# A minibinder against a clostridial ASCH domain

The target, an ASCH domain-containing protein from Clostridia: MKAITLYEPWATLVAMGEKKIETRSWATSYRGPLAIHAAASMPKWVRELCPKFAKILKIKDYNGSWLYYLEHGTGPFGKVVATCDLVACLPIRTKDELNEMAYADMGENWYVIDGNEYHFGDYTPGRYAWILKNIKPLPEPIPAKGMQRIWNWNNERMCKG

The starting binder, 86 residues long: MKLKEKVPADRKLSVTDIKTGKTYDLKLPKGKKEFTAEEVAKEAKKLLEKKGIKVDKMSVLQKPNKKYKKGDKNKYNIWIFFKAVE

Predicted structure:
């Protein structure tokens, strides 16, 4: 199965169904099953975003939340957290910062990004919106060593012999 | 809301709800030949308010018409999207 690696909290946001679009500076022709892997580390600048994400999600008790635990080093780091289907890869053409909306090019129409989704990606024009469908969180996250870009994830037990 | 070309007054326009996909026909007022994006948005908002719809956000977008042939009237396709307050 193909996989991509995201920093937390974005990987868990996908697993929860709160984030359905991954943004990247590069396009892909791959379509089909995709595993969502949480990066093994979380840079300081990302960790500092956890309180902002809690406000976006309207979490009342931050100190009891999964975002608080991530900020303090507890989470599914270095593990596959969900599977989904990559169904489209659309160039981002327009970003309306005042209205917190973005628009990706679907040829004869537009894919509209709004609401919380706008805050869970980088919608700078020239980047790409990867549309995810059929998101299924794993009941138990599975340890895996991540790689750059799209990589091959083997879900078999790694012990032989 | 920037447009490469102003919108002619006789242009057929649709206003689309981004959540439901429902469309509403917009007729631009007579007495003006062309309209800016801001003017089109204002007219679309008036139409929706007359129908009892409170508008949160509105965008007017334009792309080159891929089916455009020399001599055709409409070089650009135009979309008007809104998000209702609800």
């Amino acid at each position: 199965m193909k996989a991509i690696t995201l920093y937390e909290p974005w990987a868990t946001l996908v697993a929860m169904g709160e984030k359905k679009i991954e943004t990247r500076s590069w396009a892909t022709s791959y379509r089909g099953p995709l595993a969502i892997h949480a990066a093994a580390s979380m840079p300081k600048w990302v960790r500092e975003l956890c309180p902002k994400f809690a406000k976006i999600l309207k979490i009342k008790d931050y100190n009891g939340s999964w975002l608080y635990y991530l900020e303090h080093g507890t989470g599914p780091f270095g593990k596959v957290v969900a599977t989904c289907d990559l169904v489209a890869c659309l160039p981002i053409r327009t970003k309306d910062e005042l209205n917190e909306m973005a628009y990706a090019d679907m040829g004869e129409n537009w894919y509209v990004i709004d609401g919380n989704e706008y805050h869970f990606g980088d919608y700078t024009p020239g980047r790409y919106a990867w549309i995810l469908k059929n998101i299924k969180p794993l009941p138990e996250p599975i340890p895996a060593k991540g790689m750059q870009r799209i990589w091959n994830w083997n879900n078999e037990r790694m012990c032989k012999g | 809301m920037k447009l490469k070309e102003k919108v002619p007054a006789d242009r057929k326009l649709s206003v689309t709800d981004i959540k439901t996909g429902k469309t509403y026909d917009l007729k631009l007022p007579k007495g003006k030949k062309e309209f800016t994006a801001e003017e089109v948005a204002k007219e679309a908002k008036k139409l929706l308010e007359k129908k009892g719809i409170k508008v949160d956000k509105m965008s007017v977008l334009q792309k080159p018409n891929k089916k455009y042939k020399k001599g055709d009237k409409n070089k650009y396709n135009i979309w008007i999207f809104f998000k209702a307050v609800e």

The site is a stretch of strands and loops between target residues R93 and D114, with aromatic side chains (Y103, W110) among acidic ones (D96, D105, E108, D114). The binder faces it mainly with strands 3 and 4. Below, residues numbered 93 or higher are the target's, and lower numbers are the binder's. All structures and outcomes are computed predictions, untested by experiment.

## Strand 3 and its flanking contacts

Trial 1 is I18R+L61W+K63N+K83H. I18 rests on V112, L61 on Y103 and W110, and K83 pairs with D114. K63 forms a salt bridge with D105, hydrogen-bonds to the G107 and N109 backbone, and lies against W110. Should this set be adopted, the target is predicted to be held more weakly. No reliable pose emerges, and lost charge pairs and added bulk are both plausible causes.

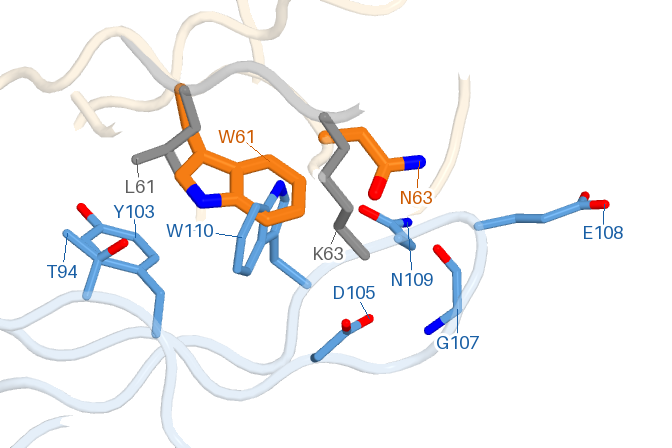
K63N and L61W near target Y103, D105 and W110, overlaid on the earlier pose, with old side chains gray, new ones orange and target residues blue. The close-ups each come from a single predicted structure, whose polar contacts are dashed; some don't hold up in repeat predictions, and the text doesn't count them.

Trial 2, M58T+L61W, replaces a methionine that grazes N99 and the leucine on Y103 and W110. The variant is predicted to be less able to bind, and it cannot be confidently placed. Tryptophan may be too large against those rings, though M58T could contribute.

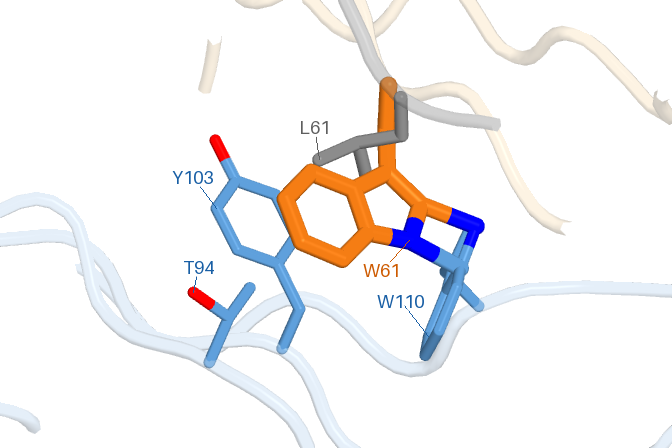
L61W with target T94, Y103 and W110.

Trial 3 is K57I+K63N. K57 hydrogen-bonds to the N99 backbone and contacts N99 and M101, while K63 reaches D105. Against the working design, predicted binding is weaker, with no dependable pose. Neither replacement has lysine's reach or charge, which probably matters on this acidic surface.

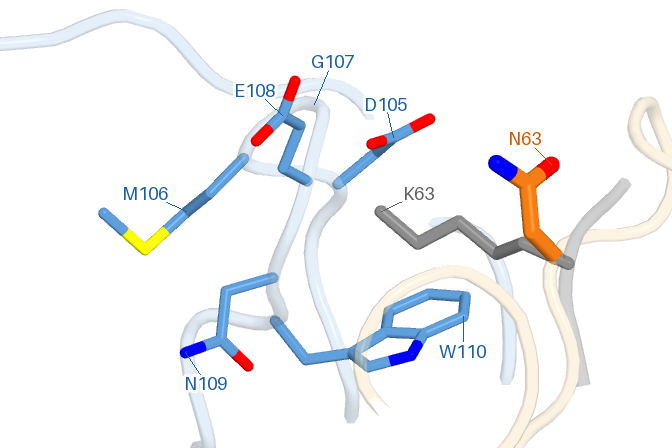
K63N overlaid on the earlier pose, beside target D105 through W110.

Trial 4, K67P+K83E, replaces the lysines paired with E108 and D114, respectively. It would seem that this leaves predicted affinity lower, and the docking becomes uncertain. Neither salt bridge can survive, and E83 may repel D114.

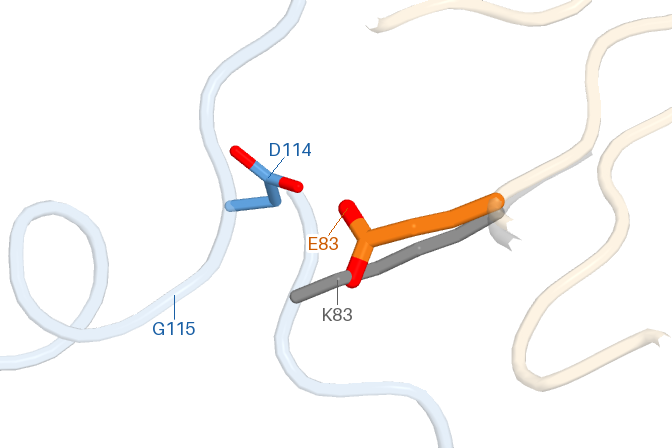
K83E overlaid on the earlier pose, near target D114 and G115.

Trial 5, T23S+K63Y, changes a strand 2 threonine with no lasting target contact and the lysine that meets D105. Predicted affinity stands below that of the working design, without a convincing pose. K63Y is the likelier cause, since tyrosine offers a ring for W110 but no charge for D105.

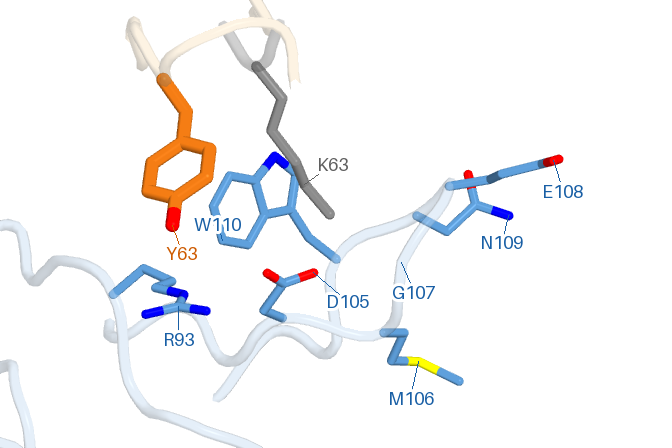
K63Y with target R93, D105, G107, N109 and W110.

Trial 6, L61F+K83E, alters the contact with Y103 and W110 and the salt bridge to D114. Should it be adopted, a looser hold is expected. No clear binding mode appears, and possible crowding at 61 cannot be separated from charge reversal at 83.

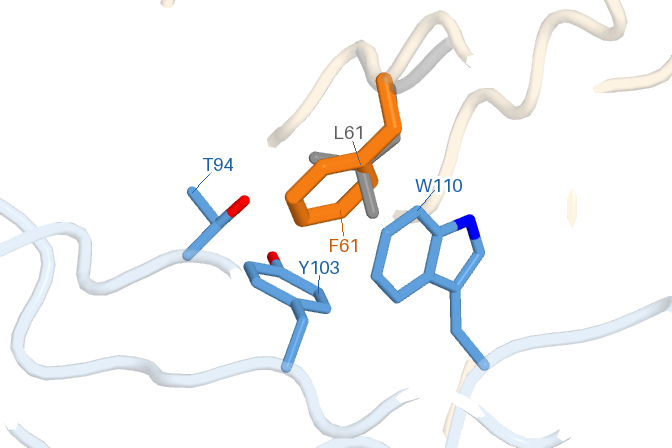
L61F overlaid on the earlier pose, against target T94, Y103 and W110.

## The surface around W110

Trial 7 is L61H+K63S+F81L+K83Y. L61, K63 and F81 all touch W110, and K83 pairs with D114. This variant is predicted to bind less well, and its placement is unreliable. It probably disturbs the packing around W110 while also giving up the charges facing D105 and D114.

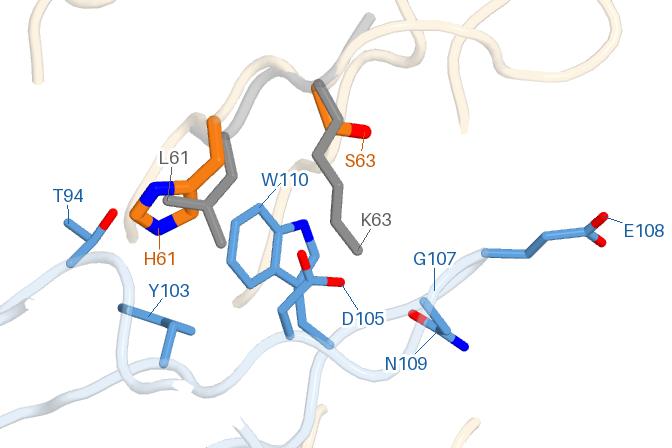
K63S and L61H overlaid on the earlier pose, near target Y103, D105 and W110.

Trial 8 is M1V+W79H. M1 has no steady contact, while W79 hydrogen-bonds to N109 and lies against N109 and W110. Compared with the working design, predicted binding is stronger, and both substitutions are kept. H79 still touches W110 and now hydrogen-bonds to it and to the E108 backbone. A smaller polar ring may suit this loop edge, although a contribution from V1 cannot be excluded.

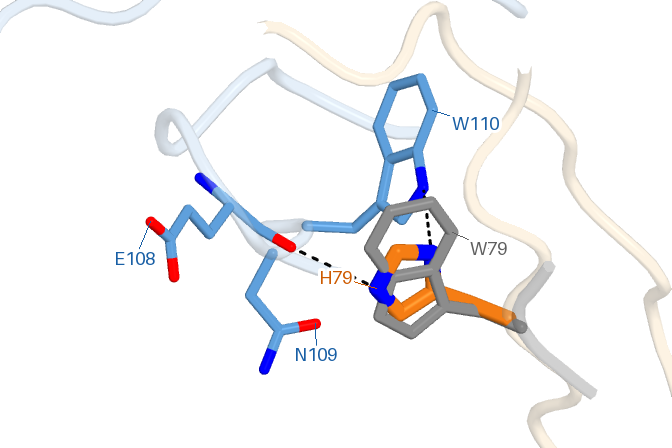
W79H with target E108, N109 and W110.

Trial 9, L61M+K63V, changes the leucine on Y103 and W110 and the lysine paired with D105. It would seem that this leaves predicted affinity far lower, with no trustworthy pose. Valine can make neither the salt bridge nor lysine's side-chain hydrogen bonds, and the longer methionine may also fit poorly.

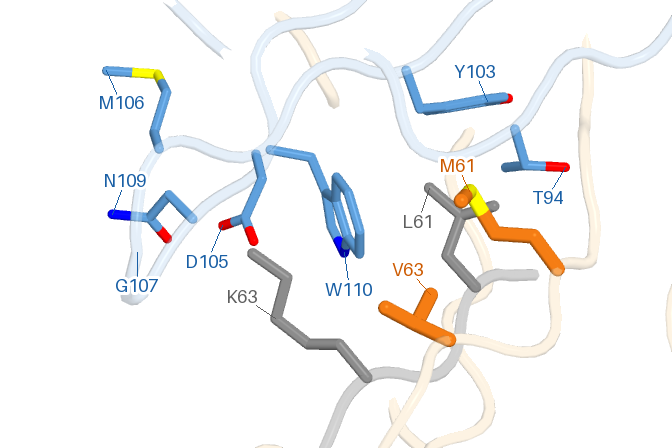
K63V and L61M near target Y103, D105 and W110.

Trial 10 is D10G+L61V. D10, in strand 1, has no steady contact, and L61 sits on Y103 and W110. Predicted affinity stands far above that of the working design, so both go forward. V61 keeps both aromatic contacts and adds T94. The M58 backbone now hydrogen-bonds to N99, S59 hydrogen-bonds to D96, and K63 packs against D105, while H79 loses its hydrogen bonds. A shorter side chain at 61 may let strand 3 settle closer, which would fit the poorer results with larger residues there. G10 makes no lasting contact but could act through the fold.

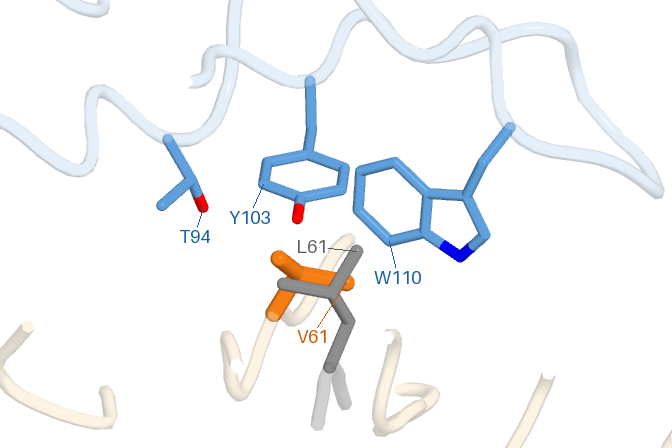
L61V with target T94, Y103 and W110.

## The rim near R93 and T94

Trial 11 is K45I+Q62K. K45, in the helix, has no steady contact, and Q62 only brushes R93, T94 and W110. Should these be adopted, the target is expected to be held about equally tightly, so the working design stays. K62 is just as peripheral and I45 makes no lasting contact, which may explain the tolerance, although K57 loses its hydrogen bond to N99.

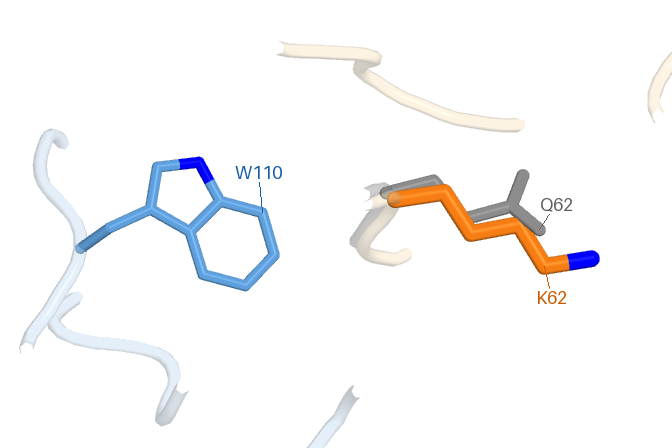
Q62K beside target W110.

Trial 12 is I18R+K57H+P64E+F81W. In the working design, I18 touches M101 and V112, K57 hydrogen-bonds to the N99 backbone, P64 rests on R93, and F81 contacts Y103, W110 and V112. The variant is expected to be far less able to bind, and no reliable pose is found. Arginine on a nonpolar patch and a larger ring at 81 are plausible problems, but neither is tested alone.

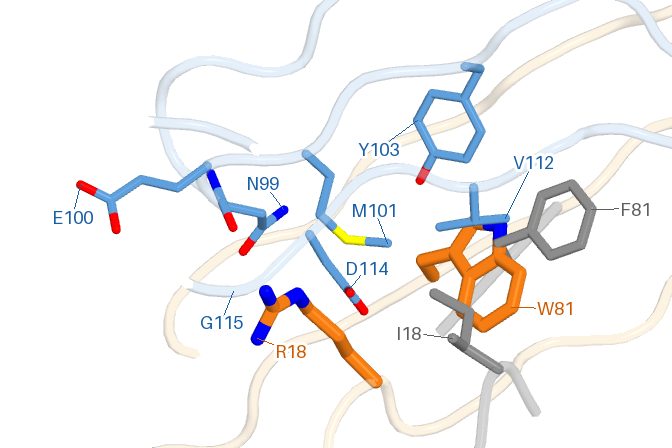
F81W and I18R near target M101, Y103, V112 and D114.

Trial 13 is V1M+D25P. V1 by now touches T94, whereas D25 in strand 2 has no steady contact. Against the working design, predicted binding is far weaker. M1 does not hold the T94 contact, and packing is also lost between V61 and T94, K63 and D105, and K83 and M101. Proline lacks a backbone NH and may distort strand 2, so the result need not come from position 1 alone.

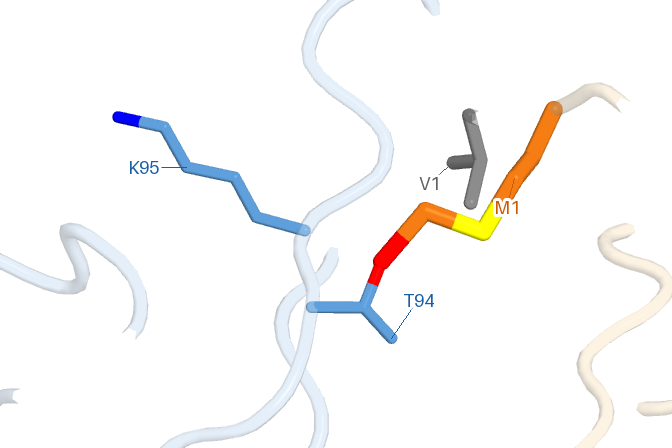
V1M near target T94 and K95.

## The side facing D96, N99 and D114

Trial 14 is K57L+S59E+H79Q+K83N. K57 meets N99, S59 hydrogen-bonds to D96 and Y103, H79 lies on W110, and K83 touches M101 and pairs with D114. It would seem that this leaves predicted affinity far lower, and the pose is uncertain. Glutamate beside D96 probably brings crowding and repulsion, compounded by the loss of the lysines.

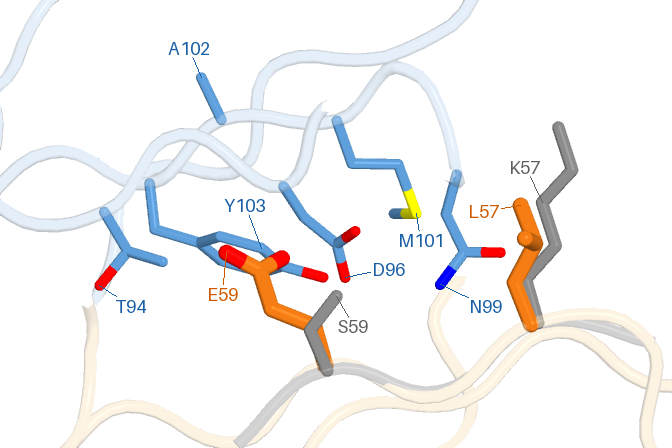
S59E and K57L overlaid on the earlier pose, near target D96, N99, M101 and Y103.

Trial 15 is S14T+A41K+L47F+M58I. Only M58 has a steady target contact, through its backbone to N99. Predicted affinity stands above that of the working design, and all four are carried forward. I58 keeps that hydrogen bond and the others stay clear of the target, so the contacts do not explain the gain. Threonine and isoleucine favor strands and might steady the binder's sheet.

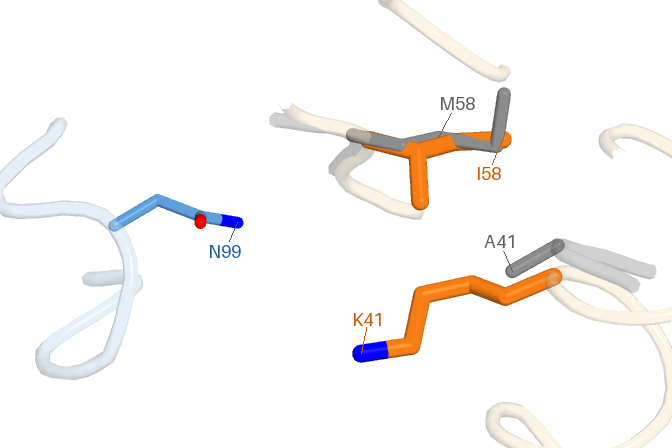
M58I and A41K, with target N99.

Trial 16, S59Y+Q62V, replaces the serine bonded to D96 and Y103 and the glutamine skimming R93, T94 and W110. Should it be adopted, a far weaker hold is predicted, with no convincing pose. Since 62 has already tolerated lysine, suspicion falls on Y59, whose ring probably cannot fit where serine places its hydroxyl.

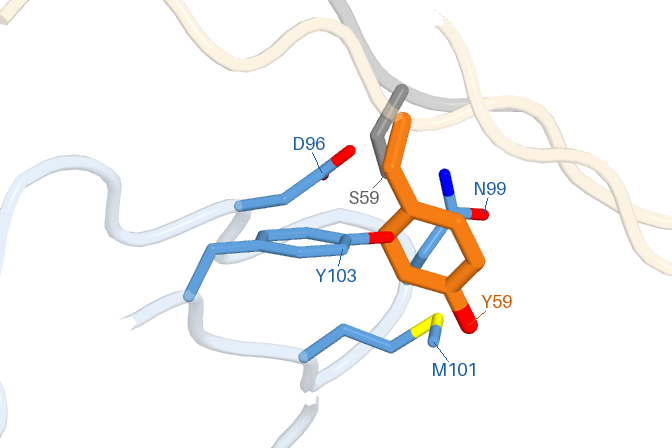
S59Y overlaid on the earlier pose, among target D96, N99, M101 and Y103.

Trial 17 is F81L+K83L. F81 lies on Y103 and W110, while K83 touches M101 and pairs with D114. This variant is predicted to be far less able to bind. The leucines still reach Y103, W110 and M101, but the salt bridge is gone. That loss is a likely cause, perhaps together with poorer aromatic packing at 81.

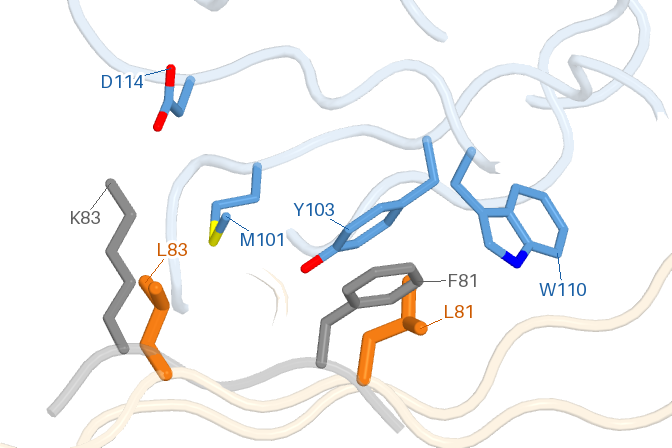
F81L and K83L with target M101, Y103, W110 and D114.

## The interface as a whole

The best design comes from trial 15 and carries M1V+D10G+S14T+A41K+L47F+M58I+L61V+W79H. It is predicted to bind far better than the start, with a confidently modelled interface.

Its sequence: VKLKEKVPAGRKLTVTDIKTGKTYDLKLPKGKKEFTAEEVKKEAKKFLEKKGIKVDKISVVQKPNKKYKKGDKNKYNIHIFFKAVE

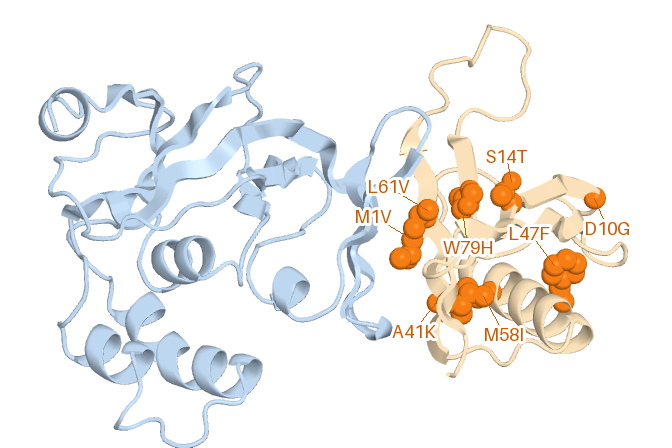
The final complex, with the target pale blue, the binder pale orange and side chains that differ from the start as orange spheres.

The predictions favor a binder that covers target Y103 and W110 with a compact hydrophobic residue at 61, here valine, and phenylalanine at 81. Around that core they favor lysine at 63 for D105 and the G107 and N109 backbone, lysine at 83 for D114, and a small hydroxyl at 59 for D96 and Y103. K57 and the backbone of 58 hold N99, I18 covers M101 and V112, and P64 rests on R93. Histidine is accommodated at 79, though its hydrogen bonds do not persist.

The predictions disfavor bulk at 59 or 61, acids facing D96 or D114, loss of the lysine at 63 or 83, and possibly proline in strand 2. Every substitution was tried in combination, so these preferences remain inferences, best supported where they recur, at 61, 63 and 83.